# Designing a minibinder against a four helix bundle protein

A lone cysteine sits among the leucines, aromatic rings and charged side chains of one helical site on the target, a four helix bundle protein from Gemmatimonadota. Every structure and binding verdict here comes from computation, and none from experiment.

Target sequence: MTQTGLPQVTTASDLEDRLVRFGAAICRCINRLPTTRLGLHITSQLLRSATSPAANYAEARAGESQRDFTHKLKLCLKELRETLVWLKLIQELHILRDEQFHKALKEADELVALFVCSVRTLEQRAATTLHKSGIKNQESRMSKHPHRAGSTSLNASP

Starting binder: MAILDKYDLYLLVILFEAYEAAERSGSSSSDADSRAIKRYVERYLKENGMTEEEMREFAERYRRQ

Modelled complex:
């Protein structure tokens, strides 16, 4: 327990470590790709895209601001989405069909989902913080245009 | 044991709150993203020997900072 009475999470179930293990799992799949021109092309693409998310996340953790953190998380998500596409291509072409490949594909899908949720929430919170700052400066602000509905808002969002 | 840093804790709280919202609406088993979040949270709680209530109390305290 911490000195402040706030619970401290003490596990090593850390997302950076998970991204490193994912990169390693993909590298092991790459080693089983054929040495054809197609296999070498996929190897080159996957080696970069599957190992980049861990590096981007490590950079995000070193960021000085929540904005920098969010930006680096978006880079992680971009690379994870690319990785997922290459894995789906491998699956569609039946190049790999074993349990280890399917586990890697499933893990890619799950990581994408986690990063989508995280980025979406962080962006929504950033938008809310700007809204509250505007409210603190004045109580009557421009009408809002919600992106989900075409309804007219009495307070415009930027 | 390793202690999660500030940003890891931030993401954990975000994902837990998304998990709770999906559970309350009954949607946590209805789409792939909600199921991935549920699996992450449940695994985290299991690995740390935490109940959902303990995690909820943690998330509430975290927000007060």
């Amino acid at each position: 327990m911490t000195q402040t009475g706030l619970p401290q999470v003490t596990t090593a179930s850390d997302l950076e470590d998970r991204l490193v293990r994912f990169g390693a799992a993909i590298c092991r799949c790459i080693n089983r790709l054929p040495t054809t021109r197609l296999g070498l092309h996929i190897t080159s693409q996957l080696l970069r895209s599957a190992t980049s998310p861990a590096a981007n996340y490590a950079e995000a953790r070193a960021g000085e601001s929540q904005r920098d953190f969010t930006h680096k998380l978006k880079l992680c998500l971009k690379e994870l989405r690319e990785t997922l596409v290459w894995l789906k291509l491998i699956q569609e072409l039946h190049i790999l069909r074993d349990e280890q490949f399917h586990k890697a594909l499933k893990e890619a899908d799950e990581l994408v989902a986690l990063f989508v949720c995280s980025v979406r929430t962080l962006e929504q919170r950033a938008a809310t913080t700007l809204h509250k700052s505007g409210i603190k400066n004045q109580e009557s602000r421009m009408s809002k245009h919600p992106h989900r509905a075409g309804s007219t808002s009495l307070n415009a969002s930027p | 044991m390793a202690i999660l840093d500030k940003y890891d804790l931030y993401l954990l709280v975000i994902l837990f709150e998304a998990y709770e919202a999906a559970e309350r609406s009954g949607s946590s088993s209805s789409d792939a993203d909600s199921r991935a979040i549920k699996r992450y949270v449940e695994r985290y709680l299991k690995e740390n020997g935490m109940t959902e209530e303990e995690m909820r109390e943690f998330a509430e305290r975290y927000r007060r900072q």

The binder has 65 residues and three helices. All mutations are in the binder, and each mutant is built on and compared with the incumbent, the best design so far.

## The binder's opening loop and first two helices

Q: What happens with I to S at position 3, in the opening loop, and A to Y at position 36, in helix 2?

A: The pair is predicted to diminish binding sharply. Binder I3 only grazes the target's Q8, V9 and T10, while A36 rests against the target's E110. The mutant has no reliable docked position, so neither the lost hydrophobic side chain nor the added ring can be singled out.

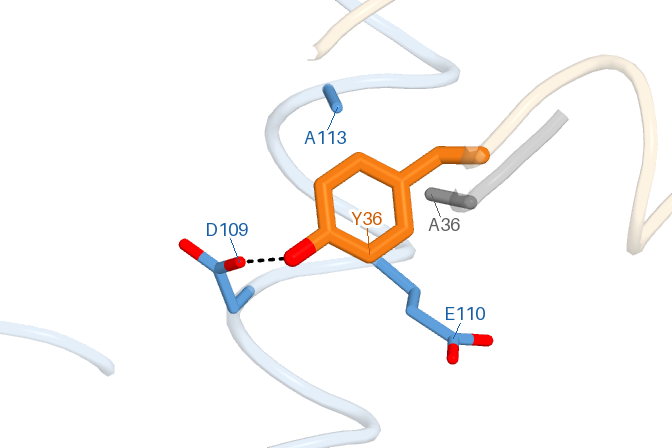
A to Y at position 36 near target D109, E110 and A113, with the old side chain gray, the new one orange and target residues blue. Here and below, any dashes link polar atoms that lie close in one sampled model; the text follows the consensus of the predictions, so the two can differ.

Q: What about I to V at position 3 with Y to V at position 7, in helix 1?

A: This is expected to hurt badly. Binder Y7 lies against target F69 and hydrogen bonds to the backbone of target S65, whereas the mutant cannot be placed with confidence. Valine has neither ring nor hydroxyl, a plausible cause, although position 3 changes too.

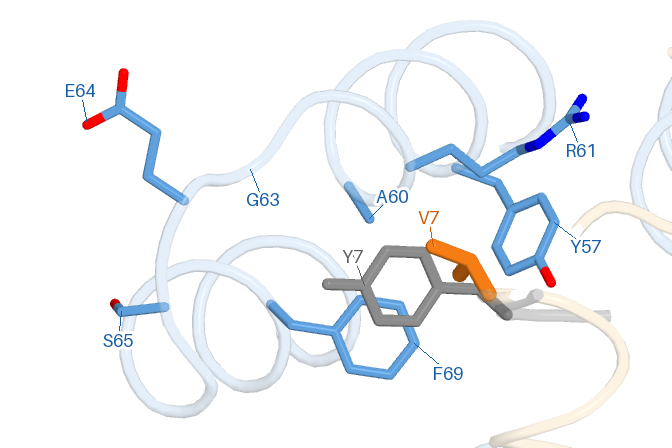
Y to V at position 7, with target R61, S65 and F69.

Q: How does A to M at position 36 fare with Q to E at position 65, the binder's last residue?

A: Predicted binding falls steeply. Methionine still meets target E110, but the glutamate loses the glutamine's contact with target L6, and the binder shifts. These small local differences do not clearly explain so large a drop.

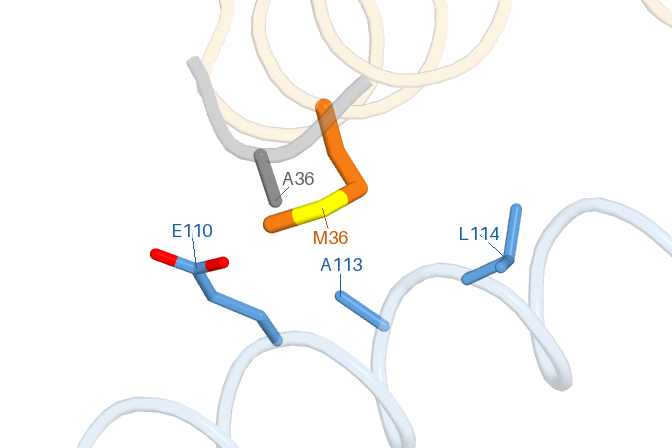
A to M at position 36, with target E110, A113 and L114.

Q: What follows from D to Y at position 8 and L to E at position 15, both in helix 1?

A: They are predicted to diminish binding greatly, and no trustworthy complex emerges. Binder D8 hydrogen bonds to target Y57 and forms a salt bridge with target R61, despite the like charge of target D14 nearby. Binder L15 covers target L114 and C117. The mutant probably suffers from removing a paired charge, putting a charge on a hydrophobic patch, or both.

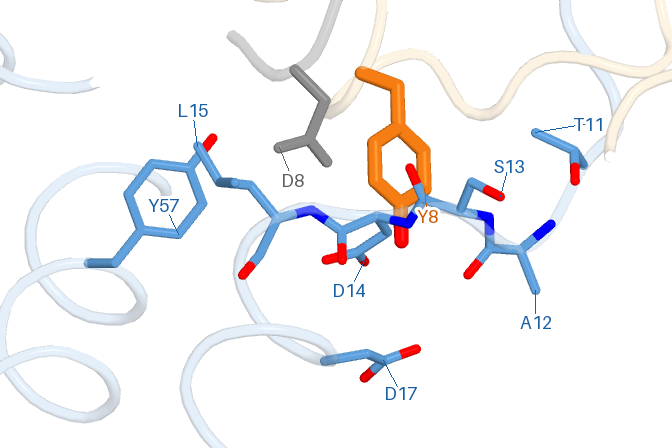
D to Y at position 8, laid onto the earlier design's pose, with target D14, L15 and Y57.

Q: What is the effect of A to H at position 36 and F to V at position 58, in helix 3?

A: Predicted binding hardly moves, so the incumbent stays. Histidine keeps the contact with target E110, reaches target A113 and hydrogen bonds to target D109. Valine touches target P7 and V9, as phenylalanine does. Position 36 can apparently hold a larger side chain, although a gain at one site could mask a loss at the other.

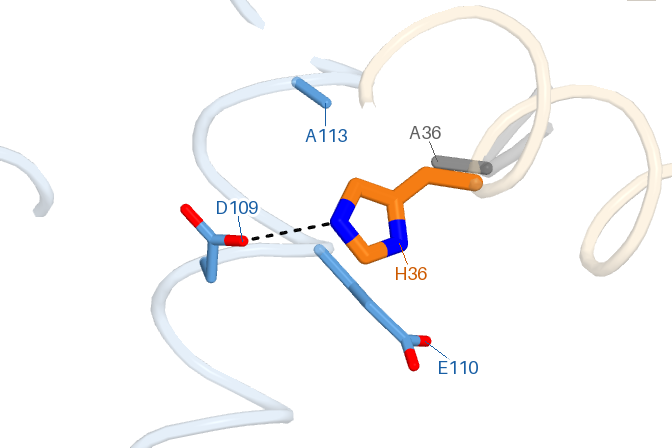
A to H at position 36, with target D109, E110 and A113.

Q: What comes of I to V at position 3 with L to K at position 15?

A: The combination is expected to hurt severely, with no dependable placement on the target. Lysine brings a positive charge to where leucine meets target L114 and C117. Mutants carrying either charge here now fare poorly, suggesting that the patch prefers a nonpolar partner, though each has a second mutation.

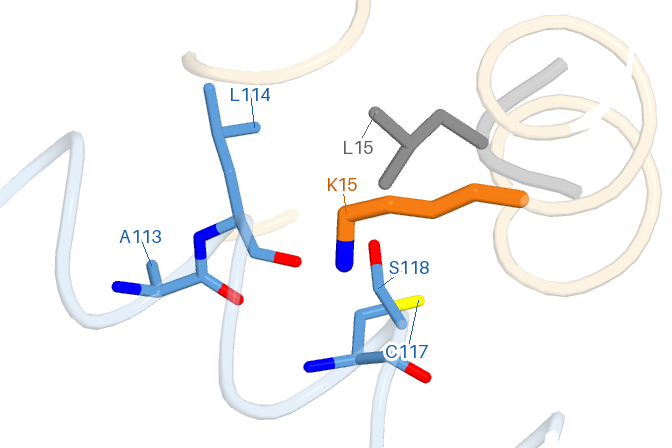
L to K at position 15, laid onto the earlier design's pose, with target L114, C117 and S118.

Q: How does helix 1 take D to F at position 8 and L to F at position 11?

A: A large loss of binding is predicted, and the docking is uncertain. Binder L11 nestles against target Y57, F69 and L73, where a rigid ring may not fit. Phenylalanine at position 8 also cannot replace the aspartate's bonds to target Y57 and R61.

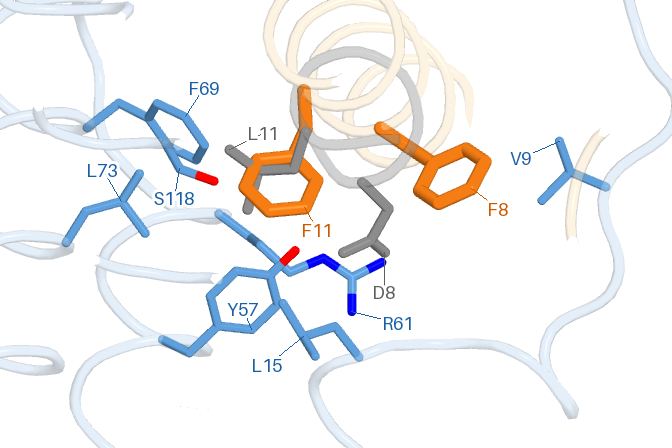
L to F at position 11 and D to F at position 8, with target Y57, R61, F69 and L73.

## The target's N-terminal loop and the region around its F69

Q: What do L to F at position 4, in the opening loop, and Y to V at position 44, in helix 2, do?

A: They are predicted to diminish binding. Binder L4 lies against target V9 and shares a backbone hydrogen bond with it, but phenylalanine instead meets target R61 and A62 as the binder moves. Valine gives up the tyrosine's contact with target T11 and merely brushes target A12. The hold on the target's N-terminal stretch seems disturbed, even though binder M50 now reaches target V9.

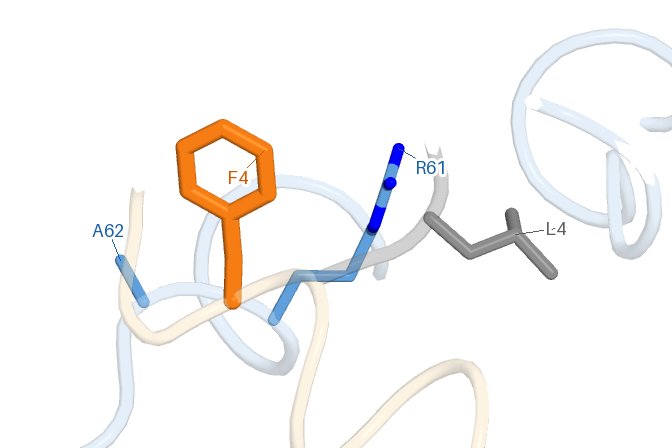
L to F at position 4, with the old binder laid onto the new pose, beside target R61 and A62.

Q: What do Y to W at position 7 and Y to K at position 10, both in helix 1, do?

A: They are predicted to boost binding, and this mutant becomes the incumbent. The binder shifts, and tryptophan spreads across target R61, S65, Q66 and F69, hydrogen bonding to the backbone of target G63 in place of S65. Lysine trades the tyrosine's packing against target Q66 and L122 for a hydrogen bond to Q66. The broad indole, with its NH donor, looks well suited here, but the gain belongs to the pair.

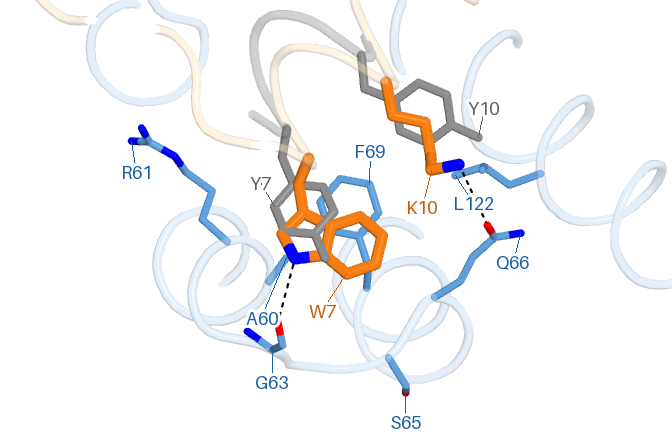
Y to W at position 7 and Y to K at position 10, with target R61, G63, S65, Q66, F69 and L122.

Q: What about K to R at position 10 with D to N at position 31, in a loop?

A: The pair is expected neither to help nor to hurt, and is not kept. Arginine leans on target L122 instead of hydrogen bonding to target Q66. Neither residue at position 31 makes lasting contact. The lysine's hydrogen bond therefore seems replaceable.

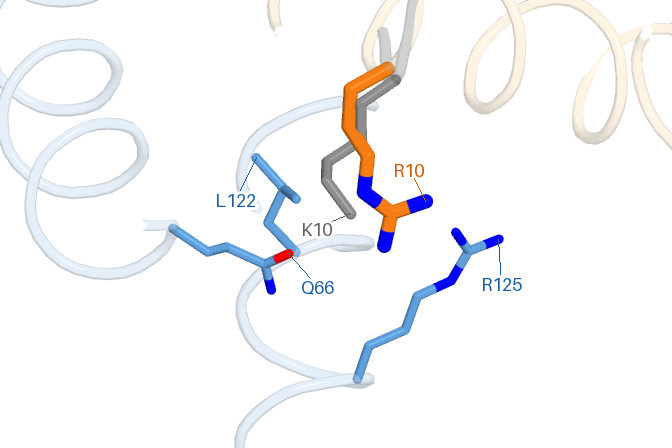
K to R at position 10, with target Q66, L122 and R125.

Q: How does L to Q at position 15 fare with F to R at position 58?

A: Binding is predicted to diminish substantially. Glutamine keeps target L114 and hydrogen bonds to target S118, but loses target C117. Position 58 has no stable contact before or after. The binder shifts, with its D33 leaving target A113 for a salt bridge to target R120. New polar bonds may be poor payment for hydrophobic cover, though the arginine could also unsettle the binder's fold.

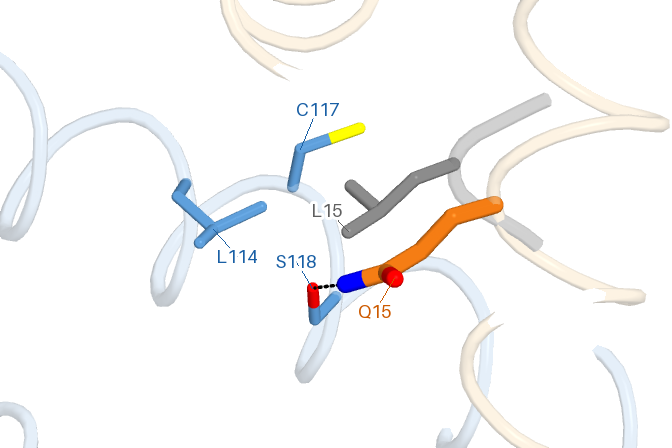
L to Q at position 15, with target L114, C117 and S118.

Q: What happens with I to H at position 3 and W to T at position 7?

A: This is expected to hurt a great deal, leaving no convincing bound arrangement. Binder I3 only skims target Q8, whereas W7 spans the target surface from R61 to F69. Threonine, like valine earlier, is probably too short for that surface. Both mutants also alter position 3, however, so its role remains open.

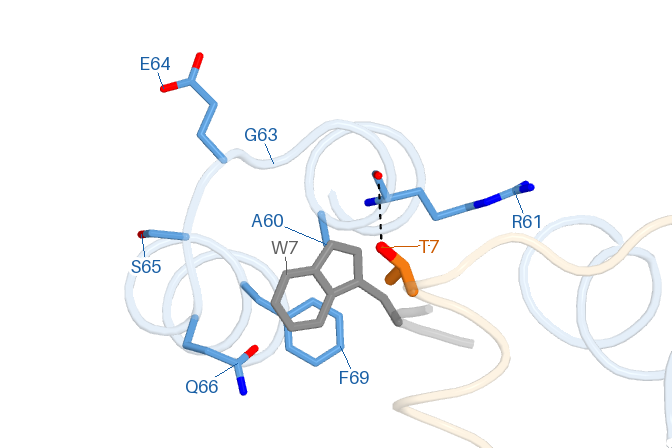
W to T at position 7, with target R61, G63, S65, Q66 and F69.

## The target's last helix and the binder's helices 2 and 3

Q: What follows from I to V at position 14, in helix 1, and E to R at position 47, in helix 2?

A: Predicted binding drops heavily. Valine retains the isoleucine's contacts with target T121 and L122 and adds target R125. Arginine replaces a hydrogen bond to target S13 with a salt bridge to target D14. The binder moves, its L11 losing target L73 and its L15 losing target C117, which may outweigh the new charge pair.

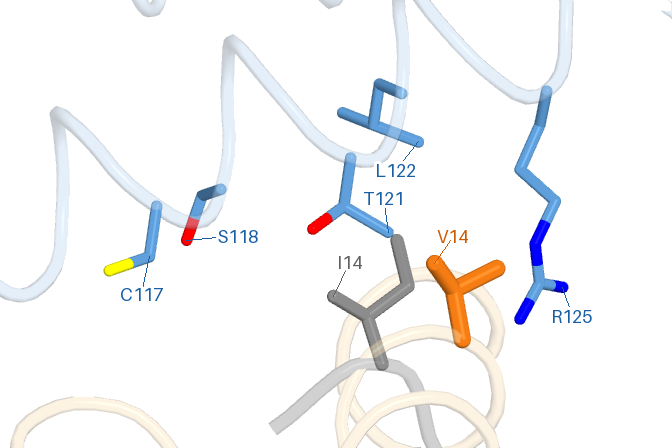
I to V at position 14, with target T121, L122 and R125.

Q: What is the effect of Y to F at position 44 and M to V at position 50, in the following loop?

A: Binding is predicted to stay about level, and the incumbent stands. Phenylalanine settles against target V9 and S13, which tyrosine only grazes, and valine keeps methionine's contact with target P7. The tyrosine hydroxyl appears dispensable in this pairing.

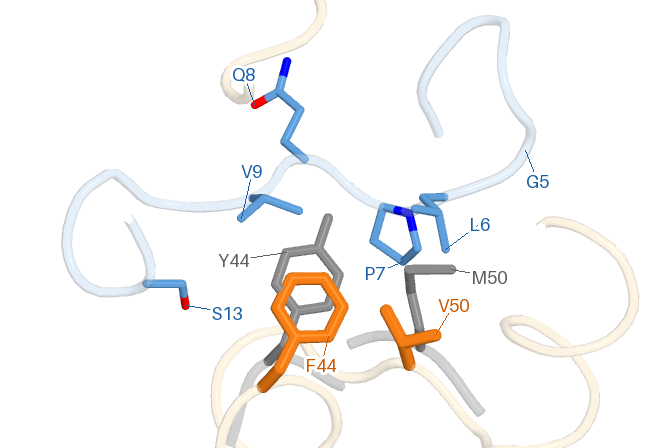
Y to F at position 44 and M to V at position 50, with target P7, V9 and S13.

Q: How does helix 2 take A to N at position 36 and E to R at position 47?

A: Together they are expected to hurt markedly. Asparagine touches target A113 rather than E110. Arginine again pairs with target D14, but also sits near the like charge of target R21. The binder shifts, and its L11 again loses target L73. Two similar results cast suspicion on the arginine without isolating it.

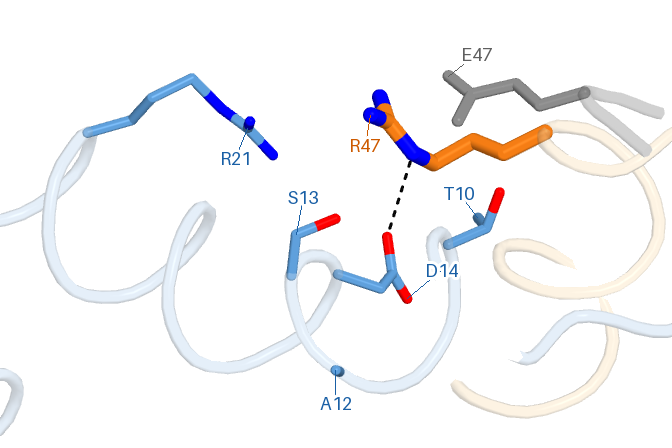
E to R at position 47, with target S13, D14 and R21.

Q: What comes of L to Y at position 4 with Y to L at position 44?

A: A steep decline in binding is predicted. Tyrosine at position 4 meets target T2 instead of V9, while leucine at position 44 only brushes target V9 and S13, as its predecessor does. Both rings tried at position 4 leave target V9, hinting that leucine fits better, though both mutants also lose the ring at position 44.

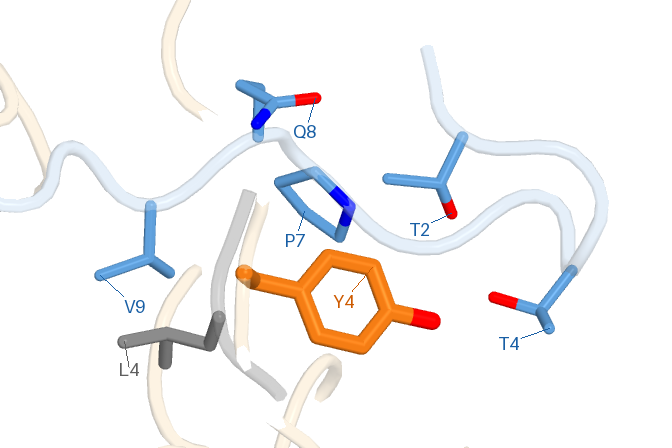
L to Y at position 4, with target T2, P7 and V9.

Q: What do L to F at position 15 and D to I at position 33, in helix 2, do?

A: They are expected to help, and the mutant takes over as incumbent. Phenylalanine keeps the leucine's partners, target L114 and C117. Isoleucine keeps the aspartate's contact with target A113 and adds target V116. Fuller nonpolar cover of this helix plausibly outweighs binder L11 losing target L73, though neither mutation is tested alone.

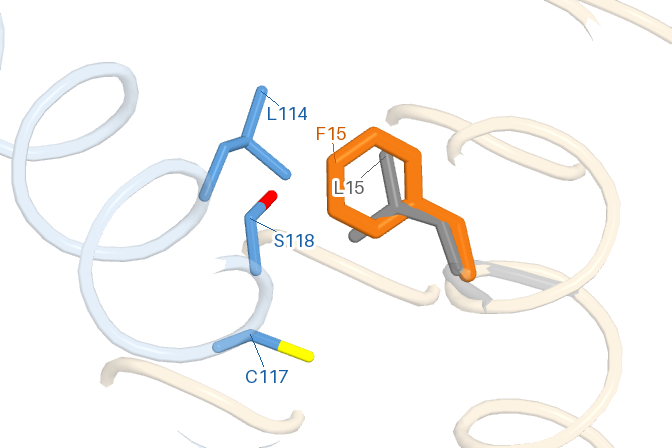
L to F at position 15, with target L114, C117 and S118.

Q: What about R to E at position 61 and R to N at position 63, both in helix 3?

A: Predicted binding is essentially unchanged, so neither is adopted. Binder R61 just skims target G5, and the glutamate lies against target L6. Position 63 has no persistent contact either way. These peripheral charges seem to matter little.

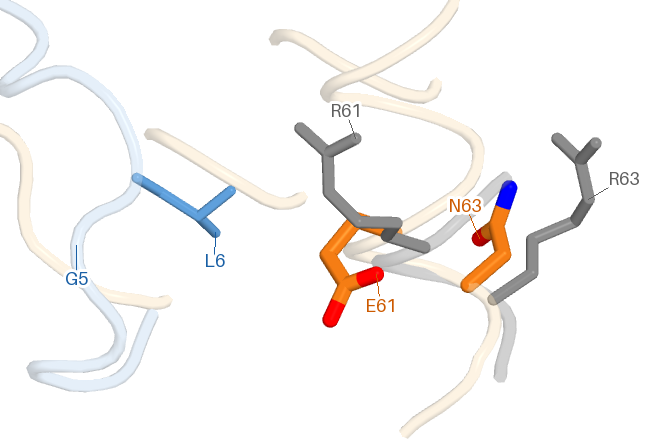
R to E at position 61 and R to N at position 63, with target G5 and L6.

## The whole interface

The best design carries Y to W at position 7, Y to K at position 10, L to F at position 15 and D to I at position 33. It is predicted to bind far better than the start, with a confidently modelled interface.

Final binder: MAILDKWDLKLLVIFFEAYEAAERSGSSSSDAISRAIKRYVERYLKENGMTEEEMREFAERYRRQ

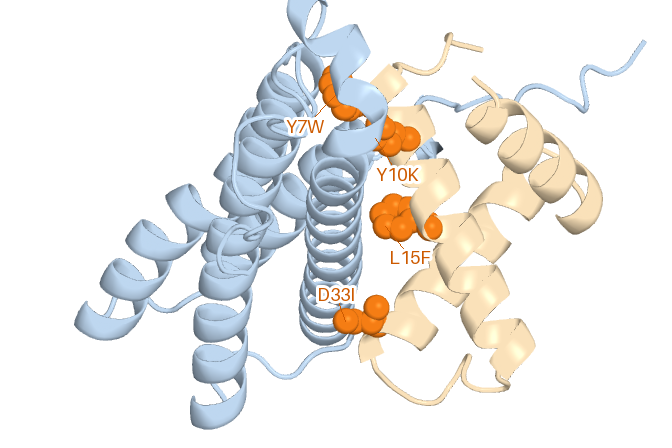
The final complex, with the target pale blue, the binder pale orange and side chains that differ from the start as orange spheres.

Because mutations always come in pairs, preferences at single positions are inferences. The predictions favor a large aromatic at binder position 7, with tryptophan covering target R61 to F69, and lysine or arginine at position 10. They favor keeping binder D8 bonded to target Y57 and R61, with leucine at position 11 against target Y57 and F69. Along the target's last helix they favor hydrophobic side chains: binder F15 and I37 on target C117, I33 on target A113 and V116, and I14 on target T121 and L122. At the edges, they favor leucine at position 4, an aromatic at position 44 and glutamate at position 47.

The predictions weigh against charged or polar residues at position 15, short side chains at position 7, rings at positions 4, 8 and 11, and arginine at position 47. Above all, they favor preserving hydrophobic cover of this target over trading it for an extra salt bridge or hydrogen bond.